Stepwise Design of a Nanobody Against Ribosomal Protein uS8

The target is the bacterial small ribosomal subunit protein uS8, which helps organize ribosomal RNA in the small subunit. The binder is a nanobody, a single antibody domain that reaches its target mainly through three loops, CDR1, CDR2 and CDR3. The structures described here were computed, and whether each change helped or hurt binding was likewise predicted by computation, never confirmed in the laboratory.

Target sequence: MVMVDPISDMLIRIKNAQAVRHEQVSMPFSKMKWAVASILKDTGYVSDIERKKKPAKPGRLVSAGADSEKKSEHEHLILTLKYQQGLGAVSGMKMVSKPSRRMYLKTNEIHPVRSGHGIAILSTSKGVMSSREAKKQGLGGEIICEVW

Starting nanobody sequence: QVQLVESGGGLVQAGGSLRLSCAASGNNISILLGGWYRQTPGSQRELVATINLADPNYAGNTNYVDSVKGRFTISGDNAKNTVYLQMSSLKPEDTAVYYCNLFINEYDTNTYETYWGQGTQVTVSS

The predicted pose of the binder on its target:
């Protein structure tokens, strides 16, 4: 089992959906995923995002006392994918901060990703934002990941 | 650090078969998604087949463009970090440059990166 990082899982779901040319991809909602998705939309990697409550798949709900399956209803993040010249807009990602090592950048330490062809996503005192926006506001923060 | 080695292309008569291979070299990596694309001059690169190697619950989920379903089979060998495309019942319209595309987790750098092969020519004579 290799899927332990929710943001990595998010990227893999996006890449898989891009590979088969799906219009949208759905995943379980979280506040961090929403924040990252918002930056992807604002920087042009996806065309839209939405938060929806989705019913469990058809079938029966797990009754009280069954701990192997959560209650059947939970929120989903839905991203509308964007394609450039027939290829998906997201090509790669680097996970910078991890639970064992947080990576903090001062404003003057913010550098271009992939020679300006990518973005970094930072968690700052004013919220999650792109590195370009953080630099514009004079903010440092924890670098979460780079996307290109 | 990661290098892709493609092999298996060439010239074949219609109805014949070829097996393309794409091996990723490098230490401490895993292939998450594998794929084959093809391109003819003046056209966009076209998806041929994909395989998901990341999710053990999906048993190597595959996807194919309709024009190759039933004739092409994509597979992966995680022990060798290699993805294959078995092409059977080849047709002249399958003539193209075929590109391997691998989405790879590089554990040492915590990086998920897309790699493309340099392409191998497949020519199907009528």
């Amino acid at each position: 089992m290799v899927m332990v990082d929710p943001i990595s899982d998010m990227l893999i779901r996006i890449k898989n959906a891009q590979a088969v040319r799906h219009e949208q991809v759905s995943m379980p909602f979280s506040k961090m995923k929403w924040a990252v998705a918002s930056i992807l939309k604002d920087t042009g990697y996806v065309s839209d995002i939405e938060r929806k409550k989705k019913p469990a798949k058809p079938g029966r709900l797990v009754s009280a006392g069954a701990d192997s399956e959560k209650k059947s209803e939970h929120e989903h993040l839905i991203l509308t994918l964007k394609y450039q010249q027939g290829l998906g807009a997201v090509s790669g990602m680097k996970m910078v901060s991890k639970p064992s090592r947080r990576m903090y950048l001062k404003t003057n330490e913010i550098h271009p990703v992939r020679s300006g062809h990518g973005i970094a996503i930072l968690s700052t005192s004013k919220g999650v934002m792109s590195s370009r926006e953080a630099k514009k506001q004079g903010l440092g923060g924890e670098i979460i990941c780079e996307v290109w | 650090q990661v290098q892709l080695v493609e092999s298996g292309g060439g010239l074949v008569q219609a109805g014949g078969s070829l097996r393309l291979s794409c091996a990723a070299s490098g230490n401490n990596i895993s292939i998450l998604l594998g794929g084959w694309y093809r391109q003819t001059p003046g056209s966009q690169r076209e998806l041929v087949a994909t395989i998901n190697l990341a999710d053990p619950n999906y048993a190597g989920n595959t996807n194919y463009v309709d024009s190759v379903k039933g004739r092409f089979t994509i597979s992966g060998d995680n022990a060798k970090n290699t993805v294959y495309l078995q092409m059977s019942s080849l047709k002249p319209e399958d003539t193209a440059v075929y590109y391997c595309n691998l989405f790879i987790n590089e554990y040492d750098t915590n990086t998920y990166e897309t790699y493309w092969g340099q392409g191998t020519q497949v020519t199907v004579s009528s």

Residues in both chains are numbered sequentially from the first one shown, so the nanobody numbers do not follow a standard antibody scheme. The site on uS8 has three parts. One is a helix face bearing Ile12, Lys15, Asn16, Ala19 and Val20. The second is a strand running from Ser91 to Met95, with Trp148 on another strand. The third is a set of loop residues that includes Arg21, Gln85, Gly86, Leu87, Lys98 and Arg114. The site therefore offers greasy patches, a few positive charges and exposed backbone.

In the starting model, the nanobody's CDR1 residues Leu32 and Leu33 lay against the helix, as did Thr50 of CDR2. CDR3 did most of the remaining work. Its Phe103 sat against Leu11 and Lys15, Asn110 and Tyr112 bonded through their backbones to Met95 and Met93, Thr111 rested on Trp148, Glu113 formed a salt bridge with Arg114, and Thr114 hydrogen-bonded to Lys15 and to the backbone of Ser91.

Step 1 made two swaps, N52F in CDR2 and Y107P in CDR3. The pair gave a better predicted binder, and both were carried forward. Asn52 had made only marginal contact with the target's Asn16, whereas Phe52 lay against Asn16 and Val20. Position 107 had no steady contact before or after. Nearby, Leu33 reached Ala19 and Asp55 gained a hydrogen bond to Asn16, while the Asn110 side chain lost its bond to the Met95 backbone. The larger aromatic surface at 52 probably helped, though the two swaps were not tested apart.

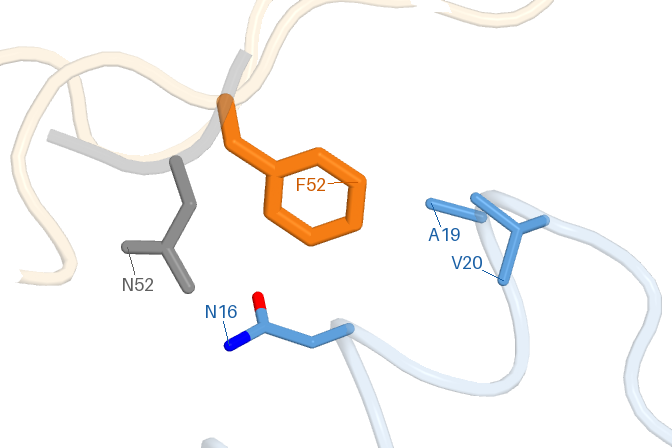
N52F in CDR2, with the old side chain in gray, the new one in orange and target residues Asn16, Ala19 and Val20 in blue. Only one of the repeated predictions is pictured each time, with dashes for its possible hydrogen bonds; only those that persist from model to model count as bonds in the text.

Step 2 put two glutamines into CDR3, F103Q and T109Q. The modelled interface deteriorated severely, and the working design stayed as it was. Phe103 had been resting on Lys15 and Met93, and Thr109 had only brushed Lys94. Neither glutamine could be placed reliably in the new model, so its contacts cannot be read. A polar side chain in place of a large greasy one at 103 may be part of the reason.

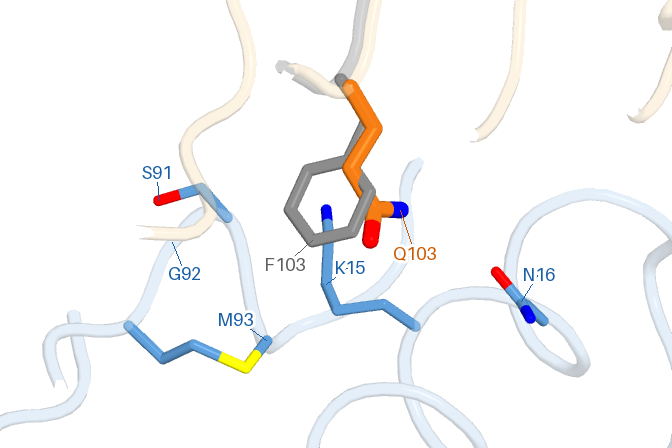
F103Q in CDR3, near target residues Lys15, Asn16, Ser91, Gly92 and Met93.

Step 3 tried T109G and T111I, also in CDR3. Predicted binding was essentially unchanged, and neither swap was kept. Gly109 made the same slight contact with Lys94 as the threonine had. Ile111 still covered Trp148 and also touched Lys94, but this extra contact brought no predicted gain.

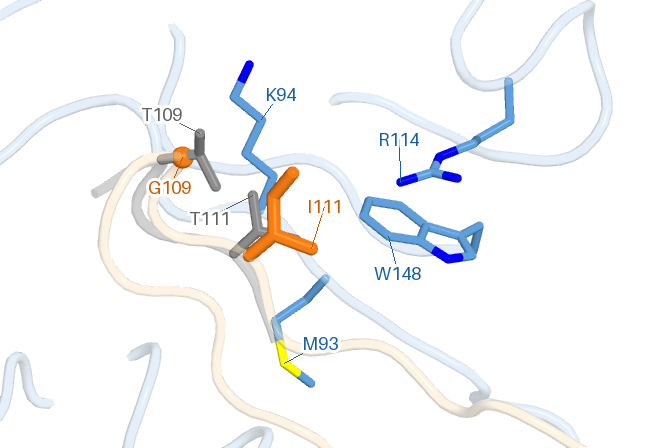
T111I and T109G in CDR3, near target residues Met93, Lys94, Arg114 and Trp148.

Step 4 changed two CDR3 aromatics by a single hydroxyl each, adding one in F103Y and removing one in Y112F. The pair was predicted to be strongly deleterious and was dropped. In the working design, Phe103 lay on Lys15 and Met93, while Tyr112 covered Ile12 and Met93 and paired with Met93 through its backbone. Neither new side chain had a trustworthy position in the model, and this step alone could not show which swap did the harm.

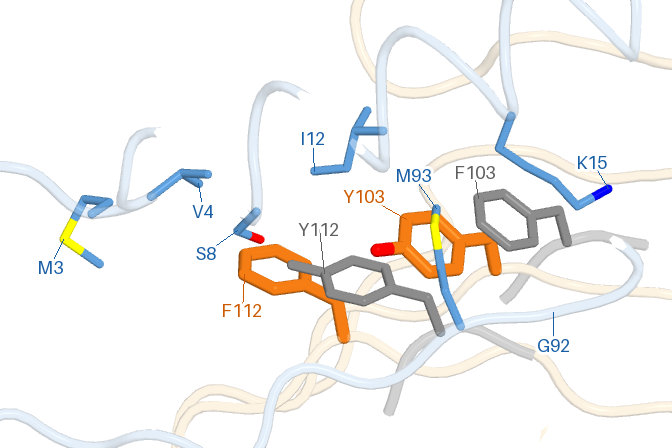
Y112F and F103Y in CDR3, near target residues Met3, Val4, Ser8, Ile12, Lys15, Gly92 and Met93.

Step 5 combined T109W and T114V in CDR3. This was a much poorer predicted binder, and the working design was retained. Trp109, despite its size, made no more than slight contact with Lys94. Val114 kept the backbone pairing with Ser91 and touched Lys15, but lost the threonine side chain's hydrogen bond to the Ser91 backbone. Elsewhere, Phe52 lost Val20, Asn110 lost its side-chain packing against Met95, and Glu113 lost its hydrogen bond to Trp148. The harm cannot be assigned to either swap.

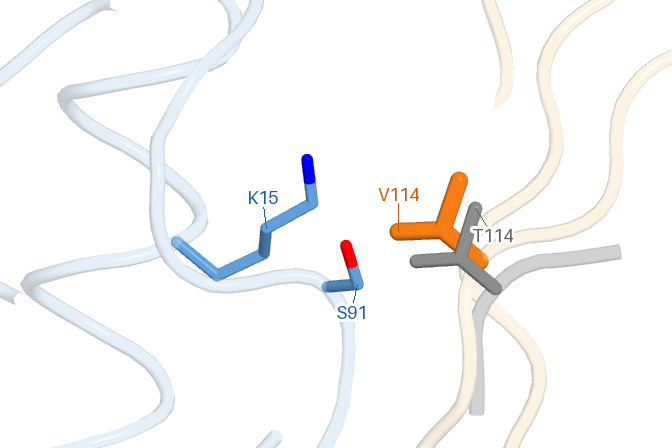
T114V in CDR3, near target residues Lys15 and Ser91.

Step 6 tested position 103 by itself with F103I. Predicted binding was greatly reduced, so the phenylalanine stayed. The isoleucine had no dependable placement against Lys15 and Met93. It is greasy too, but smaller and not aromatic, which suggests that hydrophobic character alone does not satisfy this spot.

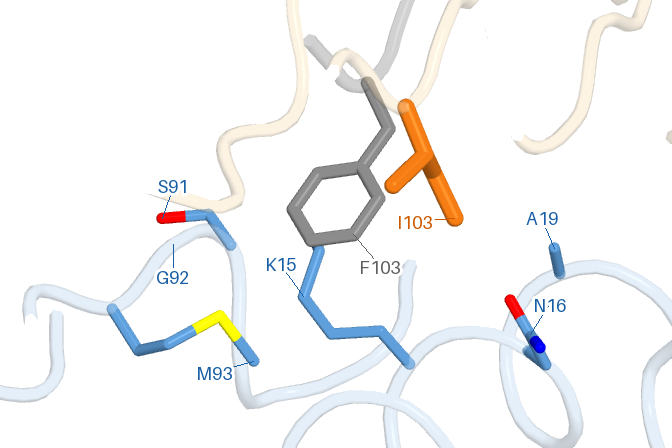
F103I in CDR3, near target residues Lys15, Asn16, Ala19, Ser91, Gly92 and Met93.

Step 7 took Y112F on its own. It was predicted to be neutral, and the tyrosine was kept. Phe112 reproduced the old contacts, lying on Ile12 and Met93 with the backbone pairing to Met93 intact, so the hydroxyl appears dispensable here. This also casts light on step 4: the damage there probably came from F103Y, alone or in combination with its partner.

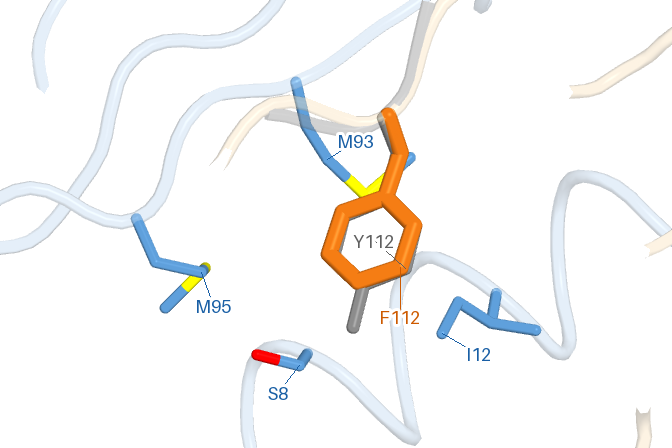
Y112F in CDR3, near target residues Ser8, Ile12, Met93 and Met95.

Step 8 swapped a single CDR3 residue, T114N. It was a poorer predicted binder and was not adopted. On paper the asparagine looked sound: it kept the backbone pairing with Ser91, the side-chain bond to the Ser91 backbone and the packing there, and it added a hydrogen bond to Lys15. The contacts do not explain the loss.

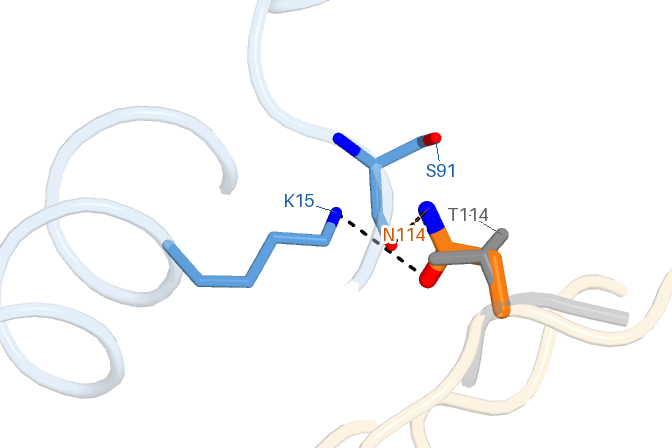
T114N in CDR3, near target residues Lys15 and Ser91.

Step 9 paired F52N, which restored the original CDR2 residue, with T111I in CDR3. The modelled interface deteriorated, and both swaps were set aside. Asn52 fell back to marginal contact with Asn16, and Val20 was no longer covered from this position. Asp55 lost its hydrogen bond to Asn16, and Phe103 lost Met93. Ile111 again touched Lys94 and Trp148. Because T111I had been harmless alongside T109G, losing the aromatic ring at 52 is the likelier cause, though not a proven one.

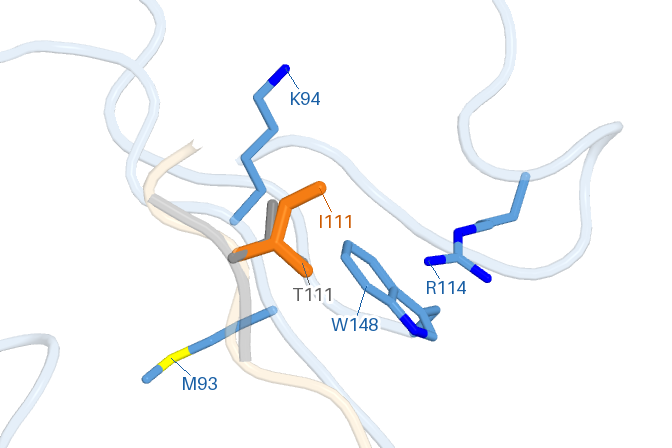
T111I in CDR3, near target residues Met93, Lys94, Arg114 and Trp148.

Step 10 joined D55G in CDR2 with F103S in CDR3. The result was a far poorer predicted binder, and the working design was unchanged. Asp55 had hydrogen-bonded to Asn16, and Phe103 had covered Lys15 and Met93; neither replacement could be positioned with confidence. Serine is small and polar, and the poor result for F103I makes position 103 a likely source of trouble. What D55G contributed remains unknown.

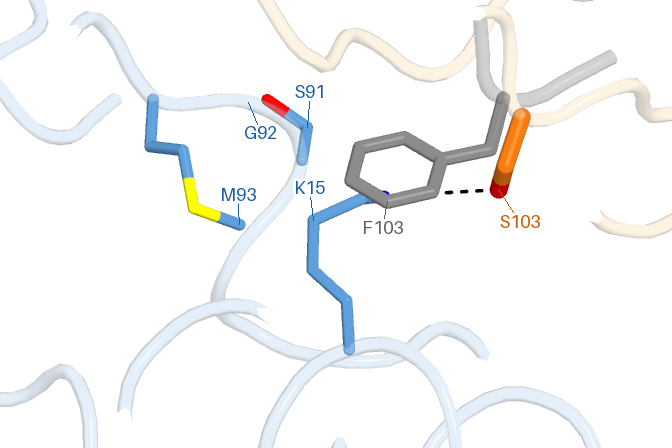
F103S in CDR3, near target residues Lys15, Ser91, Gly92 and Met93.

Step 11 made L32D in CDR1 and N105Y in CDR3. Predicted binding was improved, and both swaps joined the working design. The direct contacts give little hint of this: Leu32 had lain on Ile12, Asp32 only grazed Asn16, and position 105 had no steady contact before or after. The gains appeared elsewhere. The side chains of Gln44 and Asn110 hydrogen-bonded to the backbones of Gly86 and Met95, and Thr50 settled on Ala19. An acidic residue near the positive Lys15 may also be favorable, but the two swaps were not separated.

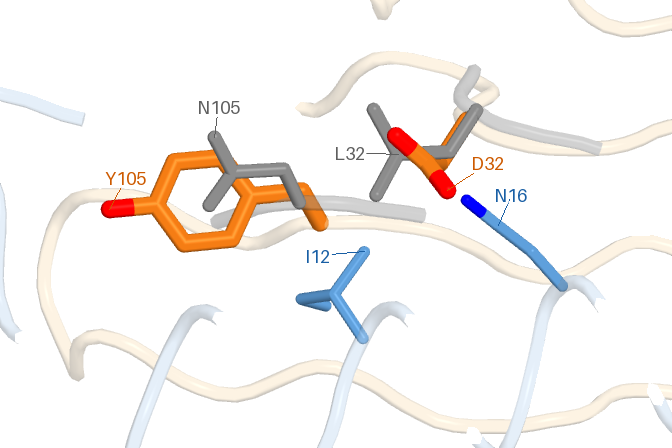
L32D in CDR1 and N105Y in CDR3, near target residues Ile12 and Asn16.

Step 12 enlarged a CDR1 side chain with L33F. The swap was predicted to be deleterious and was rejected. Leu33 had touched both Lys15 and Ala19, while Phe33 kept only Ala19. Asp32 gained a salt bridge with Lys15, but Tyr37 lost Leu87, Gln44 lost its bond to Gly86, and Thr50 lost Ala19. The bulkier ring probably fits less well against this part of the helix.

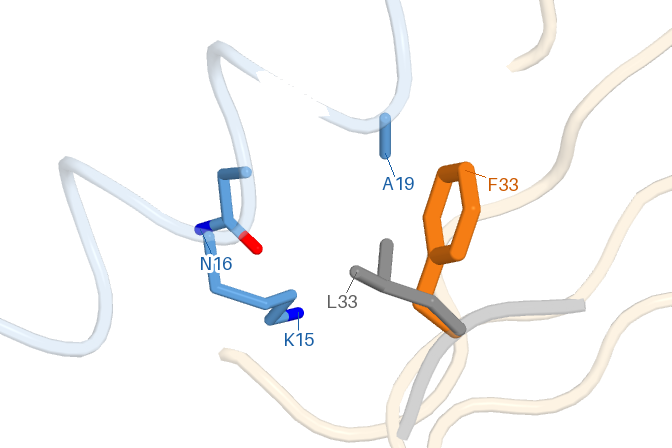
L33F in CDR1, near target residues Lys15, Asn16 and Ala19.

Step 13 placed an aromatic ring in CDR3 with T111F. The predicted binder was much poorer, and Thr111 remained. Phe111 touched Lys94 as well as Trp148, so it had more direct contact than the threonine, while Thr50 lost Ala19. Ile111 had made the same contacts without harm in step 3, so the phenylalanine's greater bulk may be the problem.

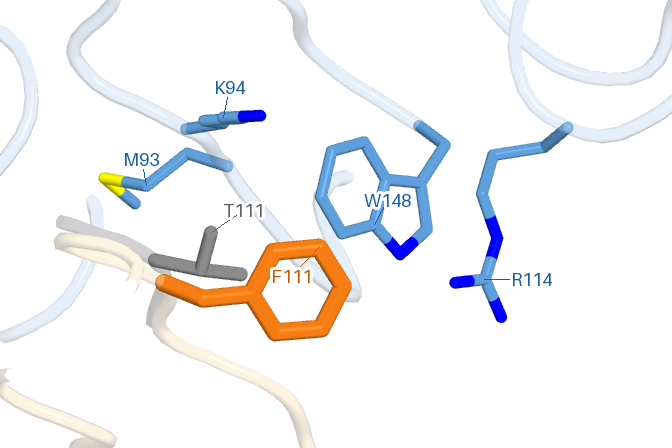
T111F in CDR3, near target residues Met93, Lys94, Arg114 and Trp148.

Step 14 replaced two polar CDR3 residues with leucine, N110L and E113L. Predicted binding fell sharply, and neither was kept. Leu110 retained the backbone pairing with Met95 but lost the side-chain bond to the Met95 backbone. Leu113 still lay on Trp148 but lost the salt bridge with Arg114 and the hydrogen bond to Trp148. Leucine can supply neither charge nor side-chain hydrogen bonds, which probably matters here, although the two losses cannot be weighed separately.

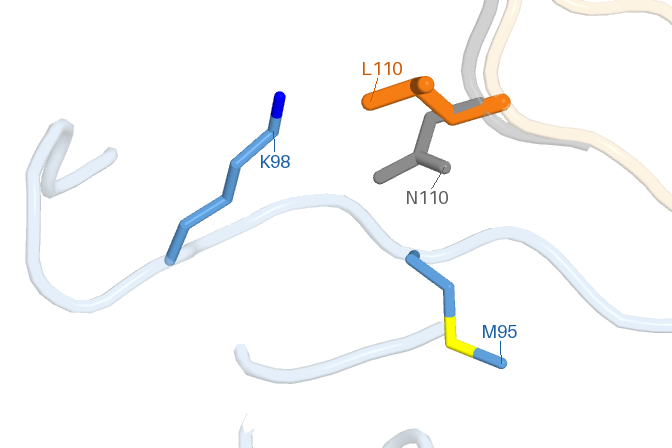
N110L in CDR3, near target residues Met95 and Lys98.

Step 15 altered neighboring CDR3 residues with T111P and Y112E. The pair was predicted to be highly deleterious, and the working design stood. Thr111 had rested on Trp148, and Tyr112 on Ile12 and Met93, but neither replacement had a reliable position in the model. A charged glutamate is a poor match for the greasy Ile12 and Met93, though the proline may have done harm as well.

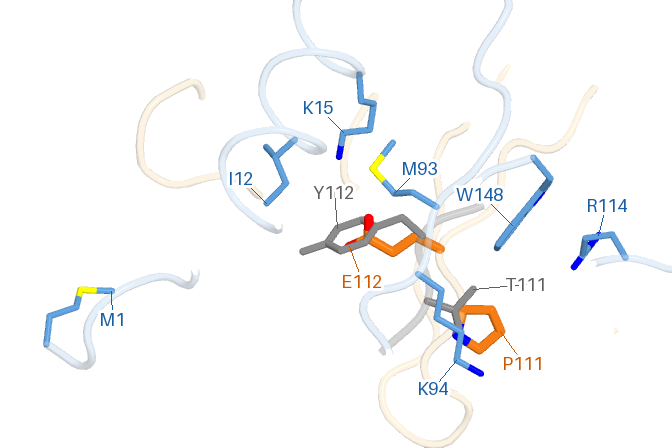
Y112E and T111P in CDR3, near target residues Met1, Ile12, Lys15, Met93, Lys94, Arg114 and Trp148.

Step 16 returned to CDR1 with L33I. This was a better predicted binder, and the isoleucine was carried forward. Leu33 had touched Lys15 and Ala19; Ile33 touched both and added Asn16, while Thr50 also reached Val20. Isoleucine matches leucine in size but branches closer to the backbone, a shape that seems to suit this helix face.

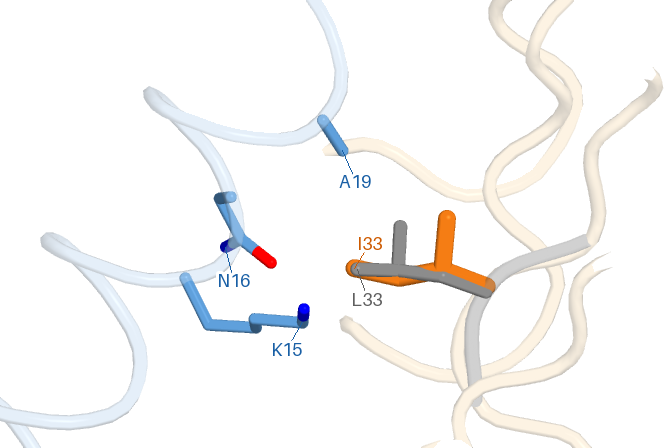
L33I in CDR1, near target residues Lys15, Asn16 and Ala19.

Step 17 combined Y58D in CDR2 with T114I in CDR3. Predicted binding was about the same, so neither swap was adopted. Tyr58 had made only marginal contact with Asn16, and Asp58 made none that lasted. Ile114 kept the backbone pairing and packing with Ser91 but lost the side-chain bonds to Lys15 and the Ser91 backbone. Asp32 gained a salt bridge with Lys15, which may have offset some of that loss.

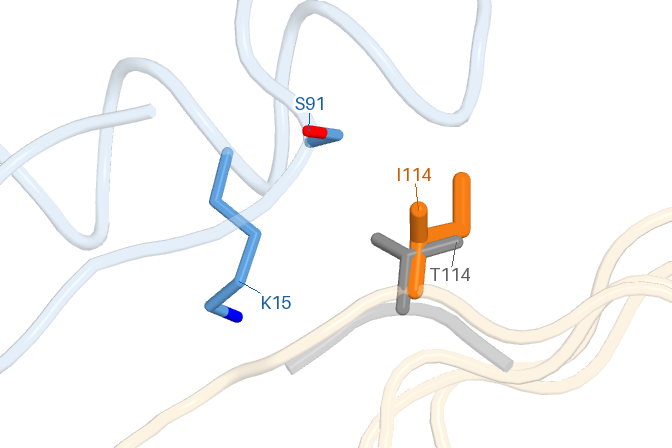
T114I in CDR3, near target residues Lys15 and Ser91.

The best design was therefore the one reached at step 16, carrying N52F, Y107P, L32D, N105Y and L33I. It was predicted to be a far better binder than the starting nanobody.

Final nanobody sequence: QVQLVESGGGLVQAGGSLRLSCAASGNNISIDIGGWYRQTPGSQRELVATIFLADPNYAGNTNYVDSVKGRFTISGDNAKNTVYLQMSSLKPEDTAVYYCNLFIYEPDTNTYETYWGQGTQVTVSS

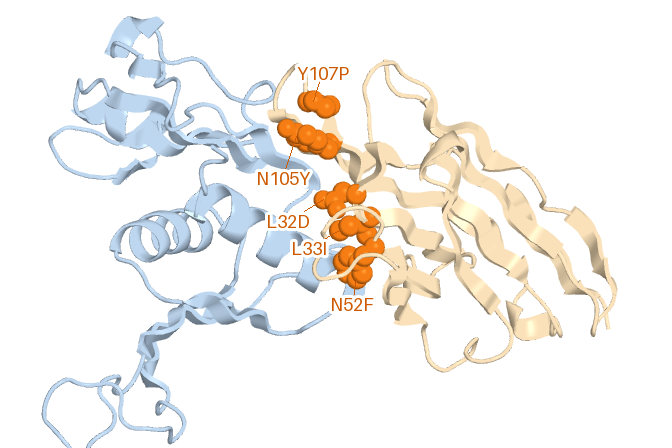
The whole final complex, with the target in pale blue, the nanobody in pale orange and the side chains that differ from the start as orange spheres.

Taken together, the predictions favor a binder that matches each part of this site with a different chemistry. Against the helix, they favor isoleucine at 33, touching Lys15, Asn16 and Ala19, and not the bulkier phenylalanine. They also favor a broad aromatic at 52, over Asn16, Ala19 and Val20, though that swap was always tested with a partner. Aspartate at 32 may suit the nearby Lys15, with the same caution.

Phenylalanine at 103, set among Ile12, Lys15 and Met93, is the clearest requirement: every replacement there coincided with a large predicted loss, and isoleucine did so alone. Position 112 needs an aromatic over Ile12 and Met93, with or without the hydroxyl, and a charge there is best avoided. Along the strand and beside Arg114, the predictions favor keeping the polar Asn110 and the acidic Glu113, although these were replaced only together. Position 111, on Trp148, favors a modest side chain such as threonine; isoleucine brought no gain, and phenylalanine was harmful. Threonine at 114 remains the safest choice, since asparagine was worse and isoleucine, tested with a partner, was no better. More contact did not always mean better predicted binding, so a new side chain should be judged by how the whole interface responds.